The target was the bacterial ferric uptake regulation protein.

Target sequence: MNKDNIIKVLEKSGLHASHHRLKILEFLNDNRVHPSADDIYKNLLTEIPTLSKTTVYNTLKVFLDKKIVSMVTTEDDEIRYDYSEEPHLHFRCKKCGVLYDIFHECDTLKQQEIEGHLITEHYLYFRGICSICRKTKEKE

Starting nanobody, numbered sequentially along the chain: QVQLVESGGGLVQAGGSLRLSCAASGFVVRLFDMYWYRQAPGKEREWVAAIYPRTDRTEYADSVKGRFTISRDNAKNTVYLQMNSLKPEDTAVYYCYVYNRGHYWGQGTQVTVSA

This is the structural model for those sequences.
């Protein structure tokens, strides 16, 4: 995704395309490893020397509220972020540790009500052995 | 715009050494699992080595353990494979690999180890 498209996403969401907003979203687009706020901060500090952790956190919170980014739930305590408007699932390989994006629809996740509860957000996380590790000789 | 470019392959005698480089662009190498794979003629591509994010924790296939060392230079956004004590069975095209919302492979670099 180029810089013009990122500007359009911000403007469509009613956000001014400030320098830090552009850089944070660009970073998330280029680095699809579900980075934490700290990952974003540490890697952008060299380009924006006055950047604070508070600015990164508040920017991500606005992006979450506008649904520009989503929260990724894993077994870790640290909140991770993903730039994607397409629904997708997450899969962690237990052998290599890679966190994959799976673009598969799950019928249960389409339900807006379950047992009388209104579902507004859902997080689904899988663990297993990825296709590459299943074909590769097991390390010992 | 993810791009991986391997270099450093060549012809070397058994017992010799080579250092492969994988120059990466379009993402921050330090944040990713980075891998080396290899493929000998007529064989399936096989995993060789991995280096994991943020720390320099590494893992190796049994066939290369103790002889090969994976490393990275975050300032150059580059991953290396130091190959020592090379054997004829190490002859293969060596590939750098990353998963970044998709599978990305370099073009490969040929390593040929003569008896």
């Amino acid at each position: 995704m180029n810089k013009d498209n990122i500007i359009k996403v911000l403007e469509k969401s009613g956000l001014h395309a400030s320098h830090h907003r552009l850089k944070i979203l660009e970073f998330l687009n280029d680095n699809r490893v579900h980075p934490s706020a700290d990952d974003i901060y540490k890697n952008l500090l060299t380009e924006i020397p006055t950047l604070s952790k508070t600015t990164v956190y508040n920017t991500l919170k606005v992006f979450l509220d506008k649904k520009i980014v989503s929260m990724v739930t894993t077994e870790d305590d640290e909140i991770r972020y993903d730039y994607s408007e397409e629904p997708h699932l997450h899969f962690r390989c237990k052998k290599c540790g890679v966190l994959y994006d799976i673009f598969h629809e799950c019928d249960t996740l389409k339900q807006q009500e379950i047992e009388g509860h209104l579902i507004t957000e859902h997080y689904l996380y899988f663990r297993g052995i990825c296709s590459i590790c299943r074909k590769t000789k097991e390390k010992e | 715009q993810v791009q991986l470019v391997e270099s450093g392959g060549g012809l070397v005698q058994a017992g010799g050494s080579l250092r492969l480089s994988c120059a990466a662009s379009g993402f921050v190498v330090r944040l990713f699992d980075m891998y080396w794979y290899r493929q000998a003629p007529g064989k399936e591509r096989e995993w060789v080595a991995a280096i994991y994010p943020r720390t320099d924790r590494t893992e190796y296939a049994d066939s290369v353990k103790g002889r090969f060392t994976i490393s990275r230079d975050n300032a150059k956004n580059t991953v290396y494979l130091q190959m020592n004590s090379l054997k004829p069975e190490d002859t293969a095209v060596y590939y750098c690999y990353v998963y970044n919302r998709g599978h990305y492979w370099g073009q490969g670099t040929q390593v040929t180890v003569s008896a």

All structures and changes in binding described here were computed, and none was checked by experiment.

The first design was F32W+Y99F. The binder's Phe32, in CDR1, had rested against target Asn31 and Val33, while Tyr99, in CDR3, had packed against target Tyr100 and hydrogen-bonded to the backbone of Asp101. The pair was predicted to be very harmful. No reliable binding arrangement emerged, so the larger ring and the missing hydroxyl both remained suspects.

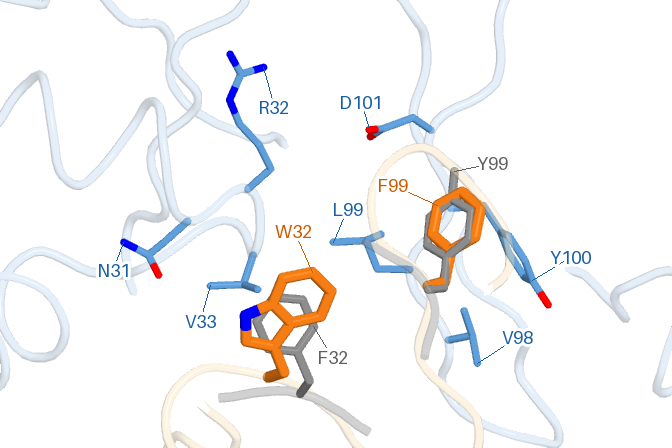
F32W+Y99F near target Asn31, Val33, Tyr100 and Asp101, with old side chains gray, new ones orange and target residues blue. The close-ups each come from a single predicted structure, whose polar contacts are dashed; the text goes by what most predictions agree on, which may be fewer bonds.

D33H replaced a CDR1 aspartate that lay against target Val98. This change was predicted to be helpful and became the baseline. His33 hydrogen-bonded to the backbone of target Cys96 and contacted Cys96, Gly97 and Val98. A ring able to both pack and donate a hydrogen bond probably suited this uncharged patch better than a carboxylate.

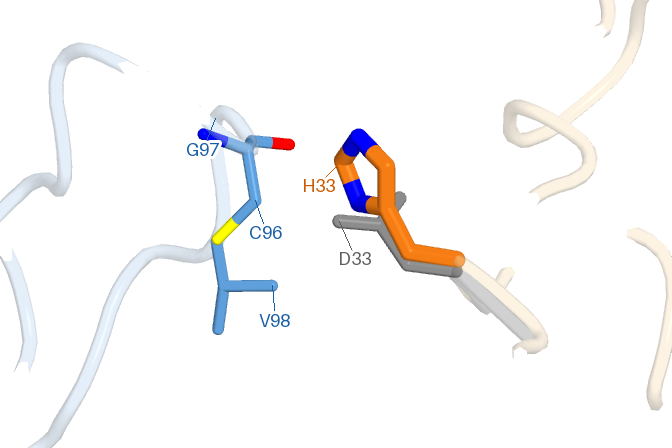
D33H with target Cys96, Gly97 and Val98.

F32H+Y52N altered the ring on target Asn31 and Val33, along with a CDR2 tyrosine that grazed target Lys95. Predicted to be harmless but no improvement, it was not kept. His32 retained both contacts, and Asn52 only brushed target Cys96, leaving the interface much as before.

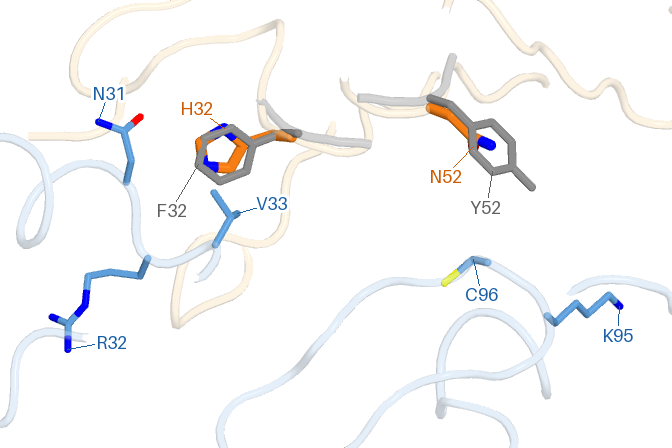
F32H+Y52N with target Asn31, Val33, Lys95 and Cys96.

H33F+R101L exchanged the new histidine and a CDR3 arginine. Arg101 had formed salt bridges with target Glu85 and Asp101 and packed against Arg32, Asp101 and Phe103, despite sharing Arg32's charge. The prediction was that this pair would be very harmful. Both replacements kept the packing, but the backbone hydrogen bond and the salt bridges disappeared. Those polar losses were the likely cause, although their shares could not be separated.

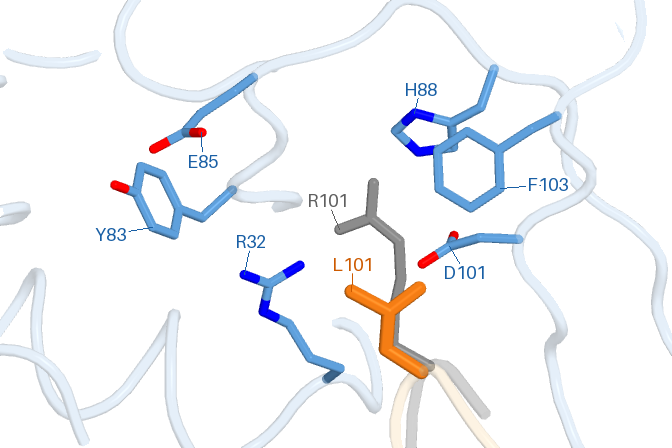
R101L with target Arg32, Glu85, Asp101 and Phe103.

Y35F removed the hydroxyl from a CDR1 tyrosine that scarcely reached target Cys96 and Val98. It was predicted to be helpful and joined D33H in the baseline. Phe35 packed against both residues, while the binder's His33 traded its packing on Cys96 for an added hydrogen bond to the Gly97 backbone. Without the hydroxyl, the ring probably settled more easily onto this nonpolar surface.

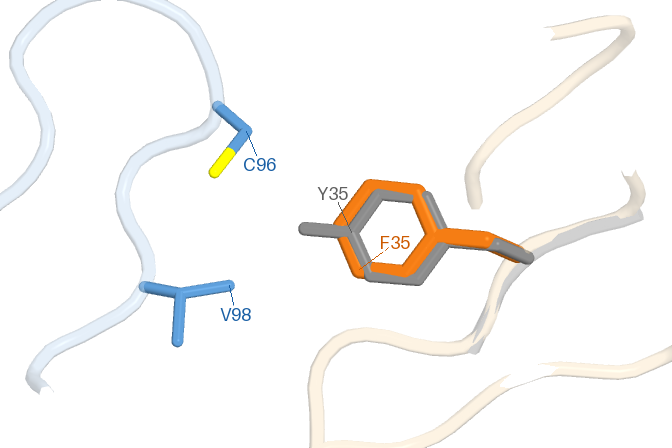
Y35F with target Cys96 and Val98.

R54S shortened a CDR2 arginine that formed a salt bridge with target Asp39 but also sat near the positive Arg80. The change was predicted to be harmless, with no gain, and was set aside. Ser54 made no lasting contact, and the binder's Leu31 picked up target Asn43. Relief from repulsion may have offset the lost salt bridge.

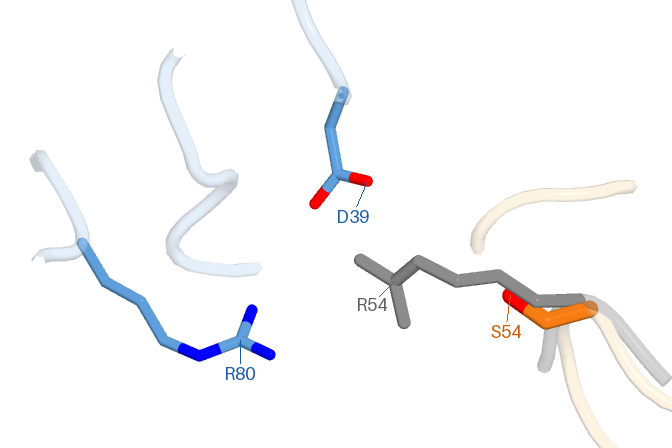
R54S with target Asp39 and Arg80.

F32V put a small, branched side chain in place of the ring touching target Asn31 and Val33. A very harmful effect was predicted. Val32 reached only Val33, and the binder's His33 lost its bond to target Gly97. The ring apparently spanned both target residues and may have steadied its neighbor as well.

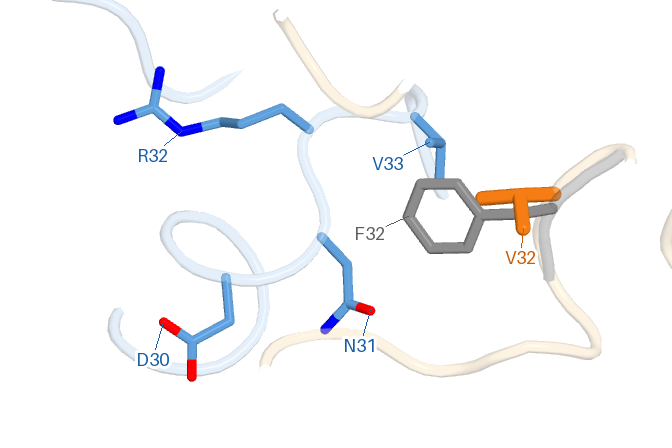
F32V with target Asn31 and Val33.

G26P+R30S changed two CDR1 residues: Gly26 had lightly touched target Asp30, and Arg30 had no consistent partner. Together they were predicted to be helpful, and both entered the baseline. Pro26 packed against Asp30, Ser30 stayed free, and the binder's Val28 stopped packing on target Asn31. Proline may have added surface and stiffened the loop, but neither change was tested alone.

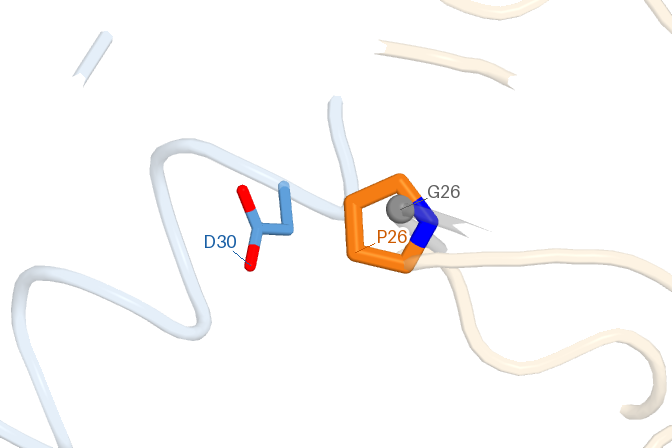
G26P with target Asp30.

L31I rearranged the branching of a CDR1 leucine lying against target Phe27, Asn31 and Asp39. It came out as harmless in the prediction, without an advantage, so leucine stayed. Ile31 kept those partners and added target Val33 and Pro35, while the binder's Val28 reached Phe27. The extra contacts brought no evident benefit, suggesting that either side chain filled the site adequately.

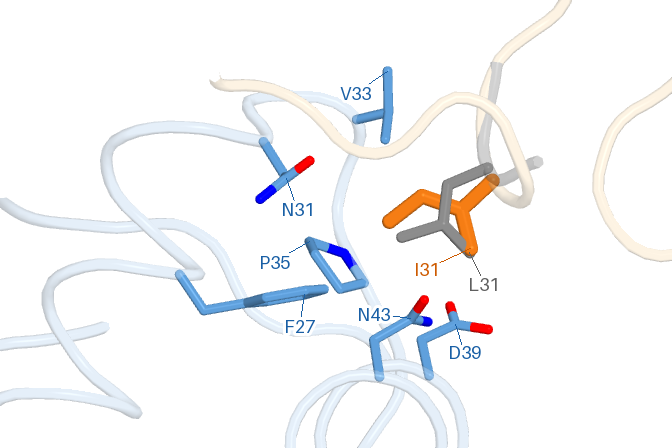
L31I with target Phe27, Asn31, Val33, Pro35 and Asp39.

F32H was then tried alone, again replacing the ring on target Asn31 and Val33. The predicted effect was harmless and essentially neutral, and the baseline stood. His32 held both contacts, and the binder's Val28 regained its packing on Asn31. Given the valine result, a flat ring of about this size seemed to matter more than strong hydrophobicity.

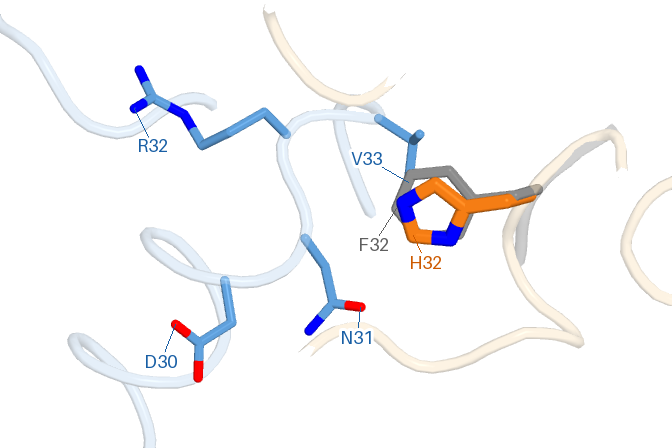
F32H with target Asn31 and Val33.

L31G removed the side chain that contacted target Phe27, Asn31 and Asp39. This was predicted to be very harmful. The nanobody no longer had a dependable modelled position on the target. Glycine presumably left the site empty and may also have loosened CDR1.

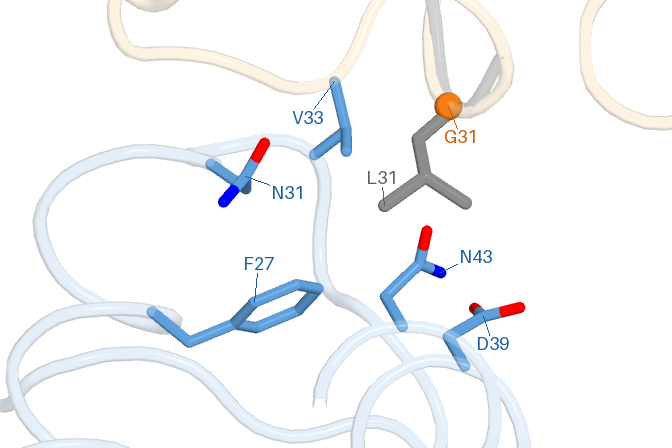
L31G overlaid on the baseline's pose, with target Phe27, Asn31 and Asp39.

H33K replaced the histidine that bonded to the backbones of target Cys96 and Gly97 and packed against Gly97 and Val98. Lysine was predicted to be harmful here. It bonded to and touched Cys96 but lost the other partners, while the binder's Val28 recovered its packing on target Asn31. A flexible donor seemed unable to reproduce the ring's combination of shape and hydrogen bonding.

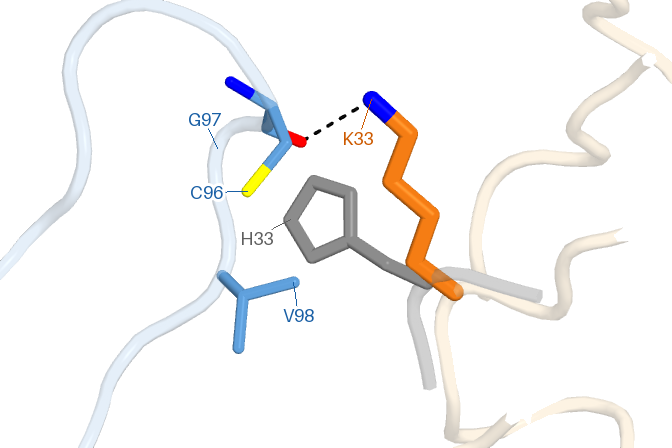
H33K with target Cys96, Gly97 and Val98.

L31I+Y52N revisited the leucine on target Phe27, Asn31 and Asp39, and the tyrosine that now skimmed Cys96. The combination was predicted to be harmless, but offered no gain and was dropped. Ile31 again added target Val33 and Pro35, and Asn52 had no stable contact. Elsewhere, binder Val28, Ser30 and Arg54 gained contacts with target Phe27, Asn43 and Asp39, respectively. Once more, a longer set of contacts did not mean better predicted binding.

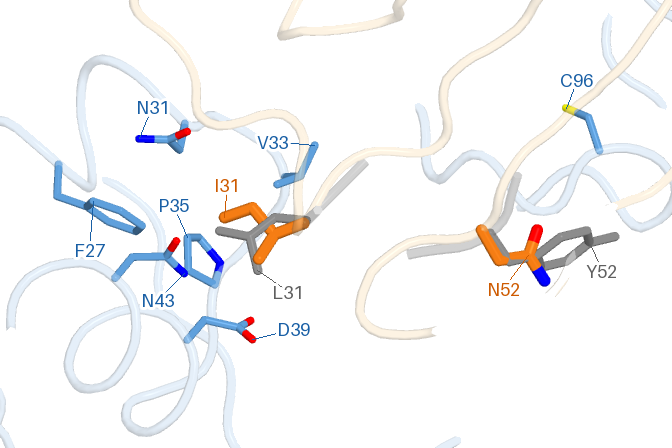
L31I+Y52N with target Phe27, Val33, Pro35 and Cys96.

F32Y+F35G added a hydroxyl to the ring on target Asn31 and Val33 and deleted the ring on Cys96 and Val98. The two were predicted to be very harmful together. Tyr32 bonded to the backbone of target Arg32 and kept Val33 but lost Asn31, while Gly35 held nothing. The nanobody shifted, and despite some new packing, its His33 lost the bond to target Cys96 and its Tyr37 left Ile132. Removing Phe35 was a plausible cause, but Tyr32 could have contributed.

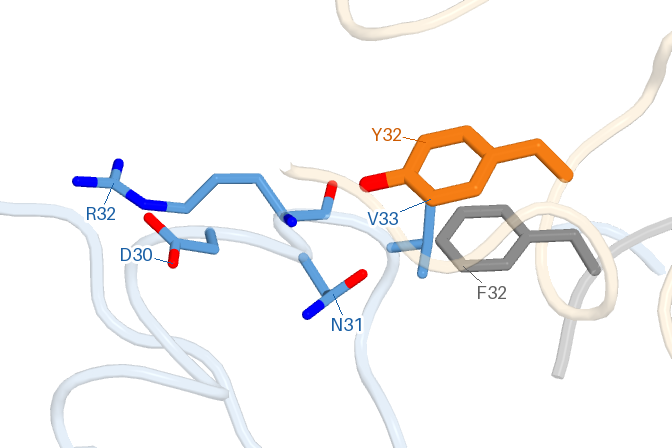
F32Y with target Asn31, Arg32 and Val33.

Y99I replaced the tyrosine that lay on target Val98 and Tyr100 and bonded to the Asp101 backbone. The prediction marked it as harmful. Ile99 merely grazed target Ile132, and the binder's Phe35 moved from Cys96 and Val98 onto Ile132. Isoleucine probably lacked the reach and hydrogen bonding needed to hold this target strand.

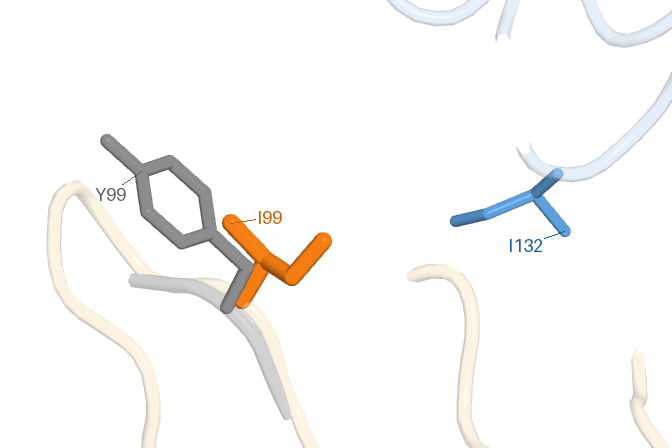
Y99I with target Ile132, the old binder overlaid on the new pose.

L31F placed an aromatic ring where leucine met target Phe27, Asn31 and Asp39. This change was predicted to be harmful. Phe31 kept Phe27 and Asp39 but exchanged Asn31 for Asn43, and new packing by binder Val28 and Trp47 did not compensate. The site appeared to prefer a medium-sized aliphatic side chain.

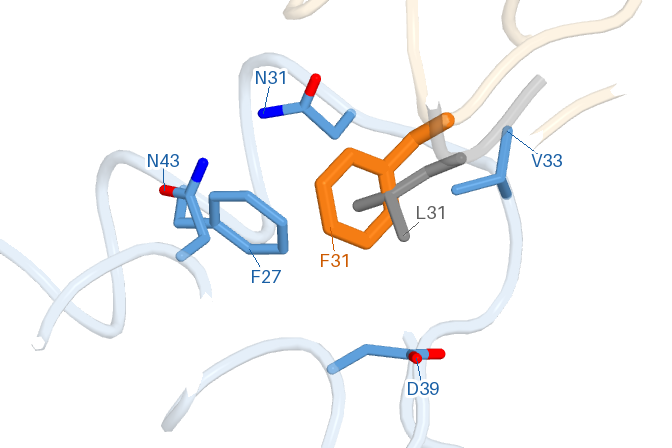
L31F with target Phe27, Asn31, Asp39 and Asn43.

F32K+R54W changed the ring on target Asn31 and Val33 and the arginine paired with Asp39. It was predicted to be a very harmful combination. Lys32 bonded to the target's Arg32 backbone and touched Val33 but not Asn31, and Trp54 packed against Phe27 and Asp39. The binder's Pro26 left target Asp30, and its Asn100 lost backbone bonds to Asp30 and Arg32. Losing the ring at position 32 fitted the valine result, though the tryptophan could not be cleared.

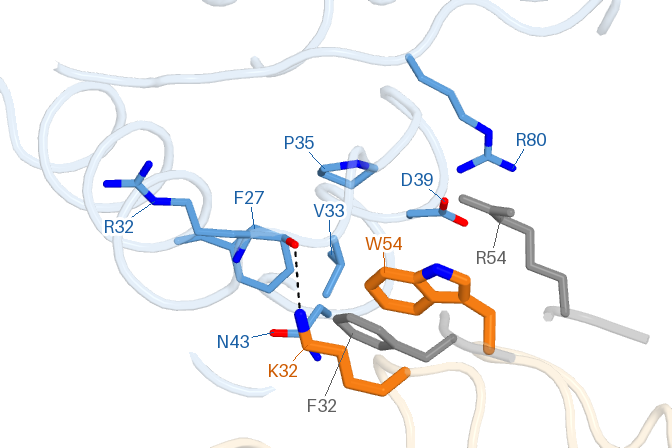
F32K+R54W with target Phe27, Arg32, Val33 and Asp39.

Y99R substituted a long, charged side chain for the tyrosine on target Val98, Tyr100 and Asp101. It was predicted to be harmful. Arg99 made only glancing contact with target Tyr100 and Ser131, and the nanobody shifted. Some packing appeared elsewhere, but binder His33 and Phe35 lost their interactions with target Cys96. As with isoleucine, losing the tyrosine seemed to unsettle the surrounding interface.

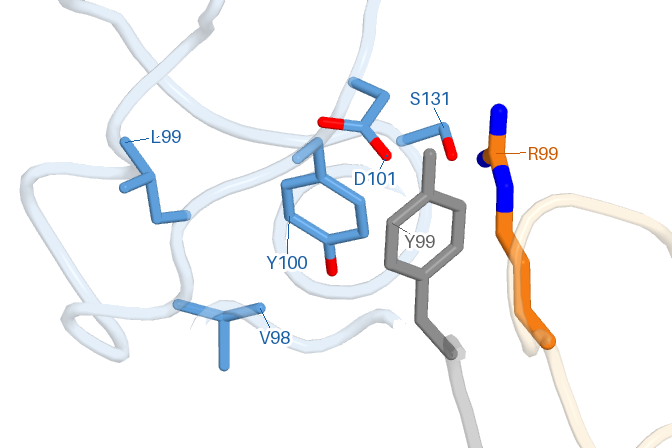
Y99R with target Val98, Tyr100, Asp101 and Ser131.

The best design was G26P+R30S+D33H+Y35F. It was predicted to bind far better than the starting nanobody, with moderate confidence in the modelled interface.

Its sequence: QVQLVESGGGLVQAGGSLRLSCAASPFVVSLFHMFWYRQAPGKEREWVAAIYPRTDRTEYADSVKGRFTISRDNAKNTVYLQMNSLKPEDTAVYYCYVYNRGHYWGQGTQVTVSA

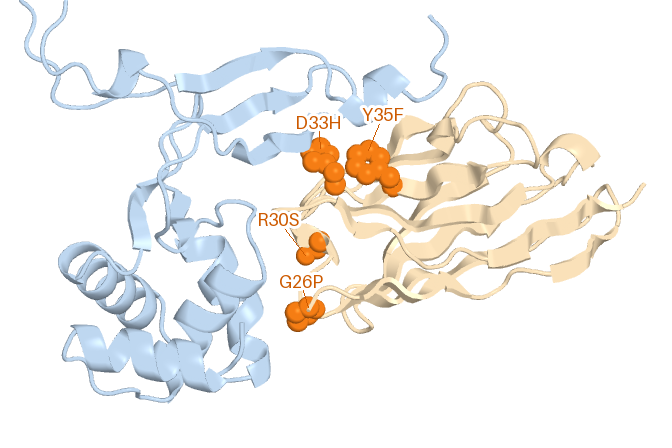
The final complex, with the target pale blue, the binder pale orange and the changed side chains as orange spheres.

Overall, the predictions favored a binder that gripped two target patches, mainly through CDR1 and CDR3. Along target Cys96 to Asp101, they favored His33 for packing and backbone hydrogen bonds, a nonpolar ring at binder position 35, and Tyr99 for its ring and bond to Asp101. Around target Phe27 to Asp39, they favored leucine or isoleucine at binder position 31 and phenylalanine or histidine at 32. Pro26 and Ser30 were supported only as a pair.

The best model also retained backbone hydrogen bonds from binder Val28 and Asn100, packing of Tyr37 and Tyr97 on target Ile132, and salt bridges from Arg101 to target Asp82, Glu85 and Asp101, though none of these residues was changed alone. Binder positions 52 and 54 tolerated asparagine and serine, respectively. The predictions argued against glycine or phenylalanine at 31, valine at 32, lysine at 33, and isoleucine or arginine at 99, and against removing the polar groups at 33 and 101 together.